The binder in this series, a nanobody, covered a patch of helices, a short strand and adjoining loops on the putative uridine kinase C227.14 of Schizosaccharomyces pombe. Leucines and a tyrosine lay in the middle of this surface, with charged side chains around them.

Target sequence: MALQVDAPDVSSYDELYNRAVELLKHQQRVLIGLAGGPGSGKSTLCAILAKAWNERFGSEIVKIIPMDGFHYSLEELDRFDNPEKARALRGAEWTFDADLFYSLVRLMKKITDRELYAPSFDHAIGDPVVDDICVEPKNRILIFEGNYLLLNKPPWSDACKLYDIKAYLPVEHSVARARVAHRHLVSGLCATEEEAIERTDRNDMINLTFVEKNMVTPDIVLQQLRLKTVKTSSL

Starting nanobody: QWQLVESGGGLVQAGGSLRLSCTASGFTFGVYYMGWYRQTAGNEREWVALITFGGKTIYADSVKGRFTISRDNAKNTVYLQMNSLKPEDTAVYYCAATPEPDDFDSWGQGTPVTVSS

A model of the two together, with the target as the first chain:
């Protein structure tokens, strides 16, 4: 494992890698469902793991498929019974197209010898981008990452039956709250720290608690990244 | 709630052509993946061709170069142009609005295609 973090325990990252490599001996494609609530840092961790694993293999063996691309678009949310509520609570489980997500997980498990496409999410425009992610046959390890991947509610729980490895990245609530509130300020979603914290508490922290109380048991619980010697805004 | 309606099946001589169509009604959003599947007697349903909302297509090896999938997003309609038909293309053809549907209610009624030699 080439992943270098300034943390005392990286054994969970090594365990995930070793399980995935062992499965590759017996099957063309390995699916990893990697869940973590808002503010957990799951996207950052997945990017670090994918870079390290791809460098070690010398090819793009890992492809990341973020759940973010499966948001209903703003136009679709405007067709909900209460569009103001749907927009205000965007990020809640019901604001994602879970049926499409599950069907794509099934497709990518079954069809491994063709290019397949999935949507991504463009944070600058605030909406999904059709066909932005290309999954190729060389992408033998797919990491699906998102808030609700391990949710014990159909169709999310049906997708759990298809992941070869279920991984969870826990986060302390105070850390998640601070990270998400900061993100709301930096993105311009909120004008003040007080507004950002209030929005975080009424939406993101509710979603985090919902996930924690309603998830299936993961195969691996991942340790948080601890980059204590670096003071950056990137985390 | 929404429904899929297939049409265009029938009897055709080997080497002939048919055009299937399928319209998804009652849906208020664009359907991301649409596709065609087929089933021969005594066998599992197999995918034939899939198309995304953005027009990206994939084909099963057995039909590549002979079949063309297309869609009209404004009508939520997908088409399958089947050329150079062979007797082994004989099947009931099903439309699907999601890739790999896992329940019976996600399929259309199907349209039979018979290719005689």
């Amino acid at each position: 494992m080439a992943l270098q973090v300034d943390a005392p325990d990286v054994s969970s990252y090594d365990e995930l890698y070793n399980r995935a490599v062992e499965l590759l001996k017996h099957q063309q494609r390995v699916l990893i469902g990697l869940a973590g609530g808002p503010g957990s840092g799951k996207s950052t961790l997945c990017a670090i793991l994918a870079k390290a694993w791809n460098e070690r293999f010398g090819s793009e063996i890992v492809k990341i498929i973020p759940m973010d691309g499966f948001h209903y678009s703003l136009e679709e949310l405007d067709r909900f019974d209460n569009p103001e509520k749907a927009r205000a609570l965007r990020g809640a489980e019901w604001t994602f197209d879970a049926d499409l997500f599950y069907s794509l997980v099934r497709l990518m498990k079954k069809i491994t010898d063709r290019e397949l496409y999935a949507p991504s999410f463009d944070h600058a425009i605030g909406d999904p981008v059709v066909d932005d992610i290309c999954v190729e046959p060389k992408n033998r390890i797919l990491i699906f990452e998102g808030n609700y991947l391990l949710l014990n509610k159909p169709p999310w729980s049906d997708a759990c039956k298809l992941y070869d490895i279920k991984a969870y990245l826990p986060v302390e609530h105070s850390v998640a709250r601070a990270r998400v509130a900061h993100r709301h300020l930096v993105s311009g979603l909120c004008a003040t720290e007080e507004e950002a914290i209030e929005r975080t508490d009424r939406n993101d922290m509710i979603n985090l608690t919902f996930v924690e109380k309603n998830m299936v048991t993961p195969d691996i619980v991942l340790q948080q990244l601890r980059l204590k010697t670096v003071k950056t805004s990137s985390l | 709630q929404w429904q899929l309606v297939e049409s265009g099946g029938g009897l055709v001589q080997a080497g002939g052509s048919l055009r299937l169509s399928c319209t998804a009604s009652g849906f208020t959003f664009g359907v991301y993946y649409m596709g065609w599947y087929r089933q021969t007697a005594g066998n599992e349903r197999e995918w034939v061709a899939l198309i995304t909302f953005g027009g990206k297509t994939i084909y099963a090896d057995s039909v590549k170069g002979r079949f063309t999938i297309s869609r009209d997003n404004a009508k939520n309609t997908v088409y399958l142009q089947m050329n150079s038909l062979k007797p082994e293309d004989t099947a009931v053809y099903y439309c699907a609005a999601t890739p790999e549907p896992d329940d019976f209610d996600s399929w259309g009624q199907g349209t039979p295609v018979t290719v005689s030699s």

Every structure and binding effect here was computed, and none was tested experimentally. Residues are numbered sequentially along each chain, without an antibody numbering scheme. Each trial altered the best design so far, called the reference.

Trial 1 made K56M in the binder's second recognition loop, CDR2, where the lysine lay against target Y117 and D131. In the model, this appeared to impair binding severely. No reliable pose emerged, so the new contacts could not be read. Methionine has similar length but no charge, suggesting that a positive group near target D131 mattered.

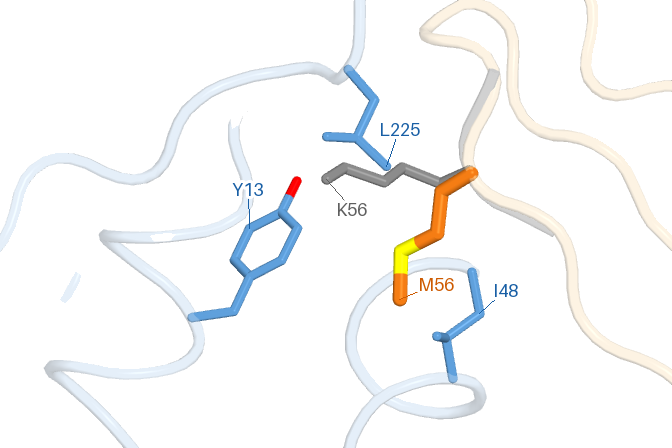
K56M with the old binder laid onto the new pose, showing the old side chain in gray, the new one in orange, and target Y13, I48 and L225 in blue. In every panel, a dashed line is a polar contact in that particular model; a bond that most other predictions lack is treated as absent in the text.

Trial 2 tried Y32L/G54H. Binder Y32, in CDR1, touched target L100, P119 and V130 and hydrogen-bonded to target D131, which also bonded to the backbone of binder G54 in CDR2. With this pair, predicted affinity fell sharply. The binder could not be placed with confidence. Lost tyrosine bonds or crowding by histidine could each have been responsible.

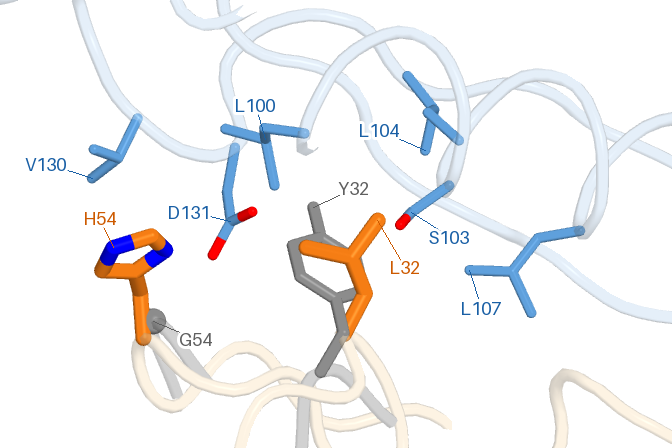
Y32L/G54H with target L100, S103, L104, L107, V130 and D131.

Trial 3 put T28W in CDR1, where the threonine only grazed target R79. When it was introduced, the modeled complex was much weaker. Tryptophan found no lasting partner. Although a few contacts formed along the target's strand, binder F29 left target Y72 and E76, and binder Y32 left target V130. The bulky ring may have unsettled the loop.

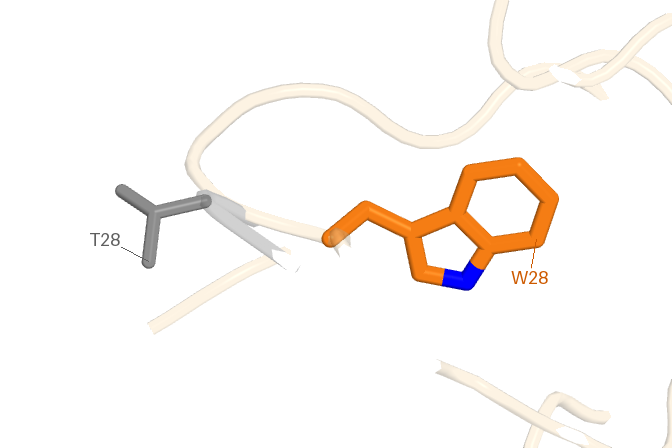
T28W, with no target residue near enough to draw.

Trial 4 combined G54H/K56R, at two CDR2 positions that met target D131, the lysine also touching target Y117. The pair appeared to damage modeled binding badly, leaving no trustworthy pose. Keeping a positive charge at binder position 56 was therefore not enough, though either substitution could have been at fault.

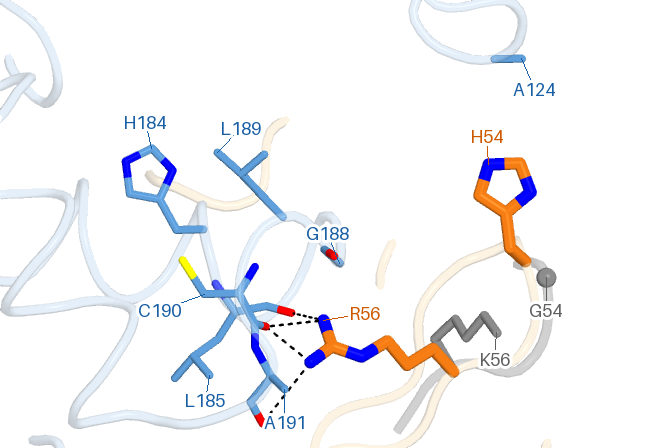
G54H/K56R with target A124, H184, L185 and G188 through A191.

Trial 5 made G30R, at a CDR1 glycine with no stable target contact. With arginine there, predicted affinity rose, and this design became the reference. The new side chain formed a salt bridge with target D97, the likely source of the gain. The pose also shifted: binder V31 settled against target D99 and L100 and made a backbone hydrogen bond to target S103, while binder F29 and Y32 gave up some packing.

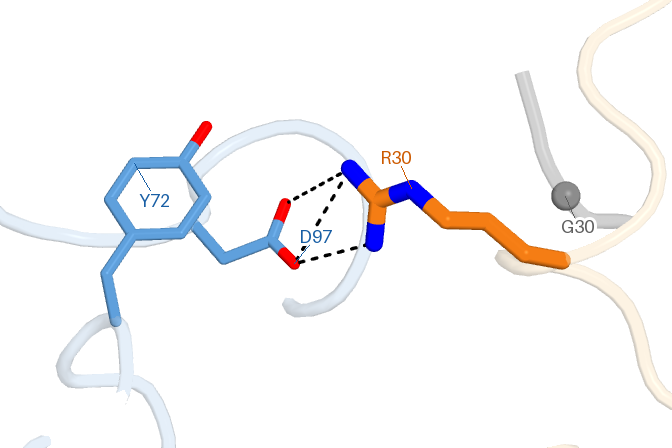
G30R with target Y72 and D97.

Trial 6 tried Y33I/L50E/G54N. Binder Y33, in CDR1, rested on target L107 and L116 and hydrogen-bonded to the backbone of target Y117. In CDR2, L50 just brushed target R114, and G54 now only skimmed target V130 and D131. With all three introduced, the computed complex was weaker. Binder E50 gained a salt bridge to target R114 and binder N54 bonded to target D131, but binder T52 lost its hold on that aspartate, and the isoleucine kept only target L107. The new polar contacts apparently did not cover the losses.

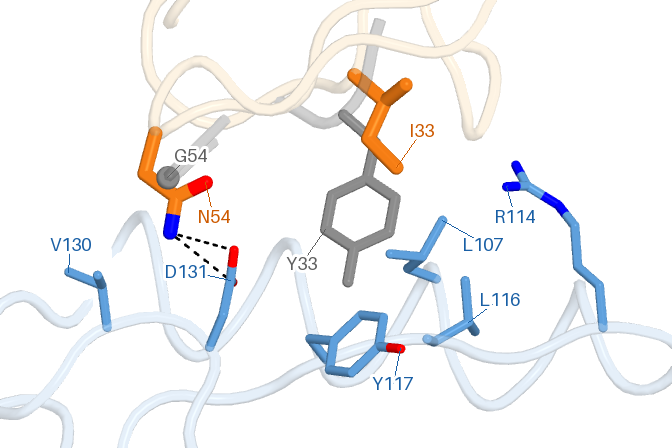
Y33I and G54N with target L107, R114, L116, Y117, V130 and D131.

Trial 7 made Y33K/I58D, replacing the same tyrosine and a CDR2 isoleucine that lay against target E115 and Y117. Modeled binding appeared greatly impaired, and no dependable pose remained. Putting charges at two packing positions may have been costly, because charged groups resist giving up their water.

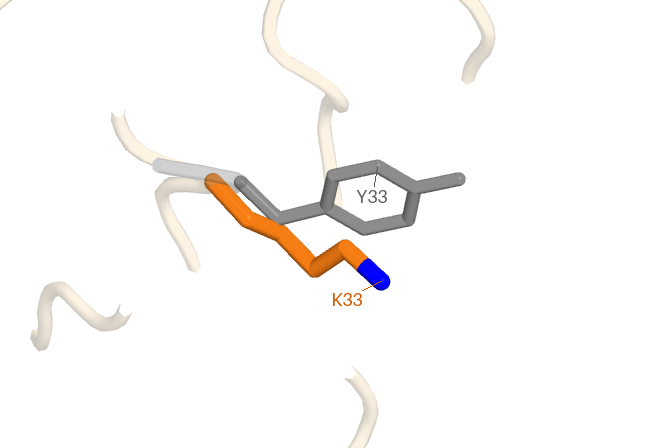
Y33K, with no target residue within drawing range.

Trial 8 brought L50M/T98I/D102Q. Binder L50 scarcely reached target R114. In CDR3, T98 touched target I111, and D102 had no steady partner in the shifted pose. Carrying all three, the binder rose in predicted affinity and became the reference. Methionine packed against target R114 and L116, isoleucine kept the contact with target I111, and glutamine stayed free. A better fit by the flexible methionine was plausible, but no substitution was tested alone.

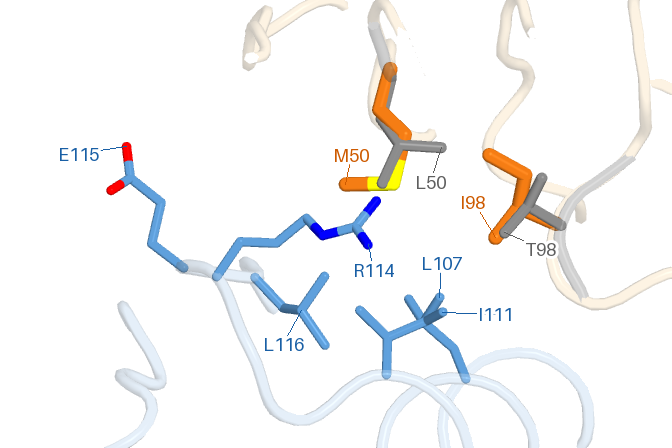
L50M and T98I with target L107, I111, R114, E115 and L116.

Trial 9 made V31Q in CDR1, where valine touched target D99, L100 and S103 and bonded to that serine through its backbone. The modeled complex was about as tight as before. Glutamine kept the backbone bond and added a hydrogen bond to target D97. Elsewhere, CDR2 gained backbone bonds but lost packing, so the changes may have canceled.

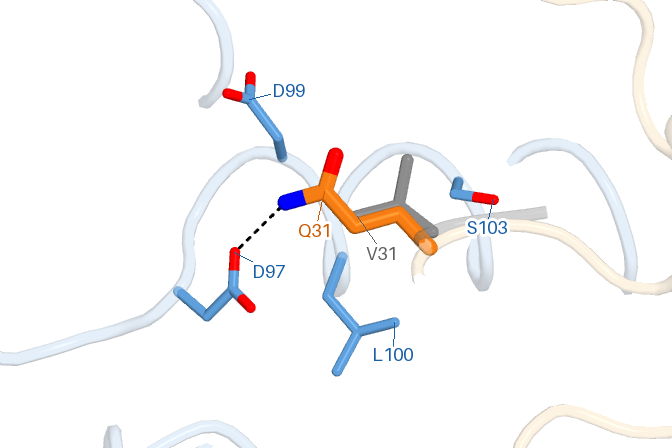
V31Q with target D97, D99, L100 and S103.

Trial 10 replaced the same valine, beside target D99, L100 and S103, through V31H. This appeared to leave modeled binding essentially unaffected. Histidine also hydrogen-bonded to target D97 while retaining the backbone bond and most of the local packing. An extra hydrogen bond here seemed to be worth little overall.

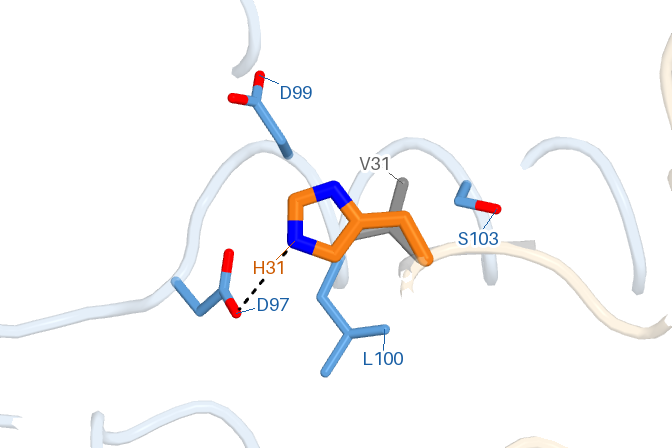
V31H with target D97, D99, L100 and S103.

Trial 11 tried V31D, exchanging that valine next to target D99 for an acid. Predicted affinity held roughly steady. The aspartate sat near the like charge of target D97, and binder R30 switched its salt bridge from that residue to target E76. This switch, along with the preserved contacts to target L100 and S103, may have absorbed the repulsion.

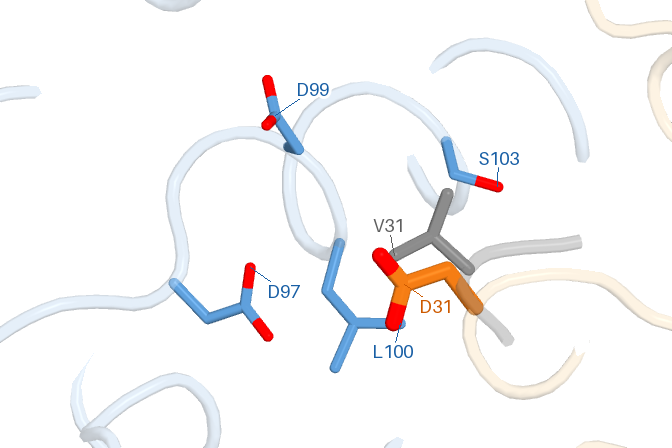
V31D with target D97, D99, L100 and S103.

Trial 12 made V31R, again at the valine resting on target D99, L100 and S103. When it was introduced, the predicted complex was tighter, making this the reference. Arginine formed salt bridges with both target D97 and D99, while still packing against target L100 and keeping the backbone bond to target S103. Its combination of reach and positive charge probably set it apart from the other residues tried here.

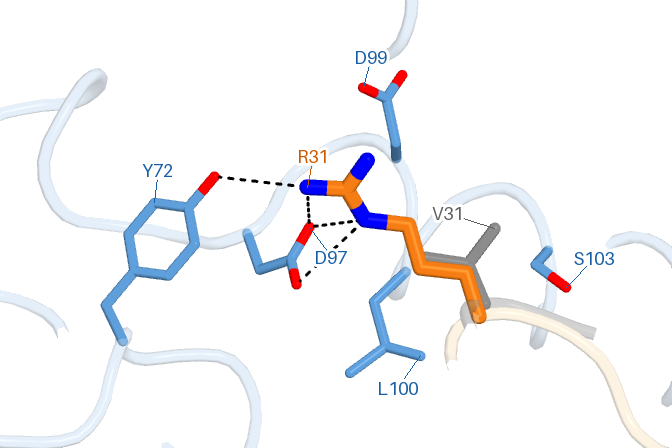
V31R with target Y72, D97, D99, L100 and S103.

Trial 13 tested Y33I alone, replacing the ring that lay on target L107 and L116 and bonded to the backbone of target Y117. In the model, binding appeared to suffer heavily. Isoleucine made only glancing contact with target L104 and L107, and the salt bridges from binder R30 to target D97 and binder R31 to target D99 disappeared. The tyrosine probably served as an anchor that also positioned the rest of CDR1, a job for which isoleucine lacked the length and the hydroxyl.

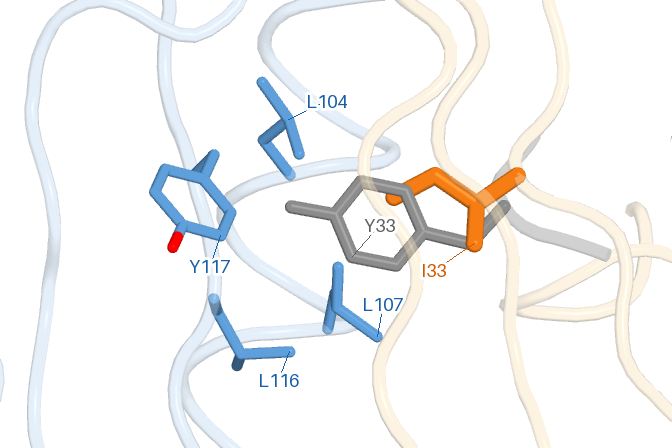
Y33I with target L104, L107, L116 and Y117.

Trial 14 paired R30Y/Q102E. Binder R30 had a salt bridge to target D97, while binder Q102 lightly brushed target R106. With both substitutions, expected affinity stayed about level, and the reference was kept. The new tyrosine hydrogen-bonded to target D97 and the glutamate to target Y102. These bonds may have offset the lost salt bridge, though their separate effects were unknown.

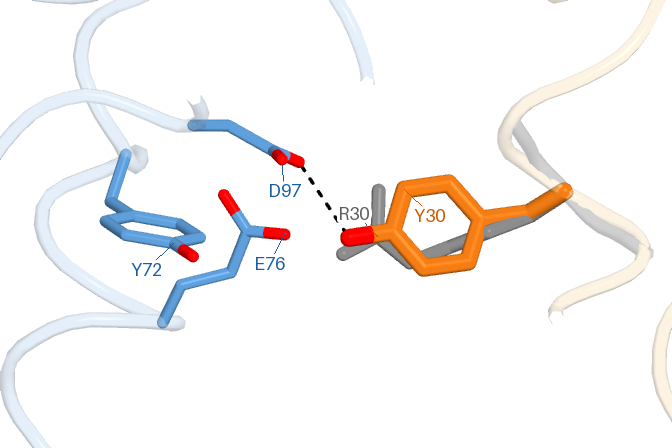
R30Y with target Y72, E76 and D97.

The best design overall came from trial 12. It carried G30R/V31R/L50M/T98I/D102Q and was predicted to bind far better than the starting nanobody.

Final sequence: QWQLVESGGGLVQAGGSLRLSCTASGFTFRRYYMGWYRQTAGNEREWVAMITFGGKTIYADSVKGRFTISRDNAKNTVYLQMNSLKPEDTAVYYCAAIPEPQDFDSWGQGTPVTVSS

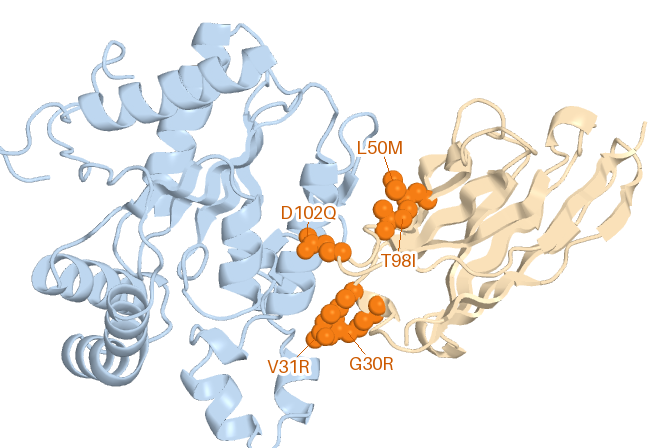
The whole final complex, with the target in pale blue, the binder in pale orange and the side chains that differ from the start as orange spheres.

Against this target, the predictions favored a binder that matched the acidic edge of the site and held its hydrophobic middle. In CDR1, that meant arginines at positions 30 and 31 facing target D97 and D99, and tyrosine at 33 to cover target L107 and L116 and bond to the strand backbone. Position 31 tolerated varied side chains, but only arginine improved on valine.

In CDR2, the favored design kept T52, G54, G55 and K56 gathered around target D131, with F53 on target L100 and L104. Binder M50 and I58 joined framework W47 against target R114, although the methionine was favored only as part of a triple substitution. In CDR3, P99 lay on target R106 and L107, and E100 paired with target K110.

The predictions argued most directly against isoleucine at binder position 33, methionine at 56 and tryptophan at 28. Replacing binder Y32, G54 or I58 also went with weaker predicted binding, but always alongside other substitutions, so the case for preserving each of those was less certain.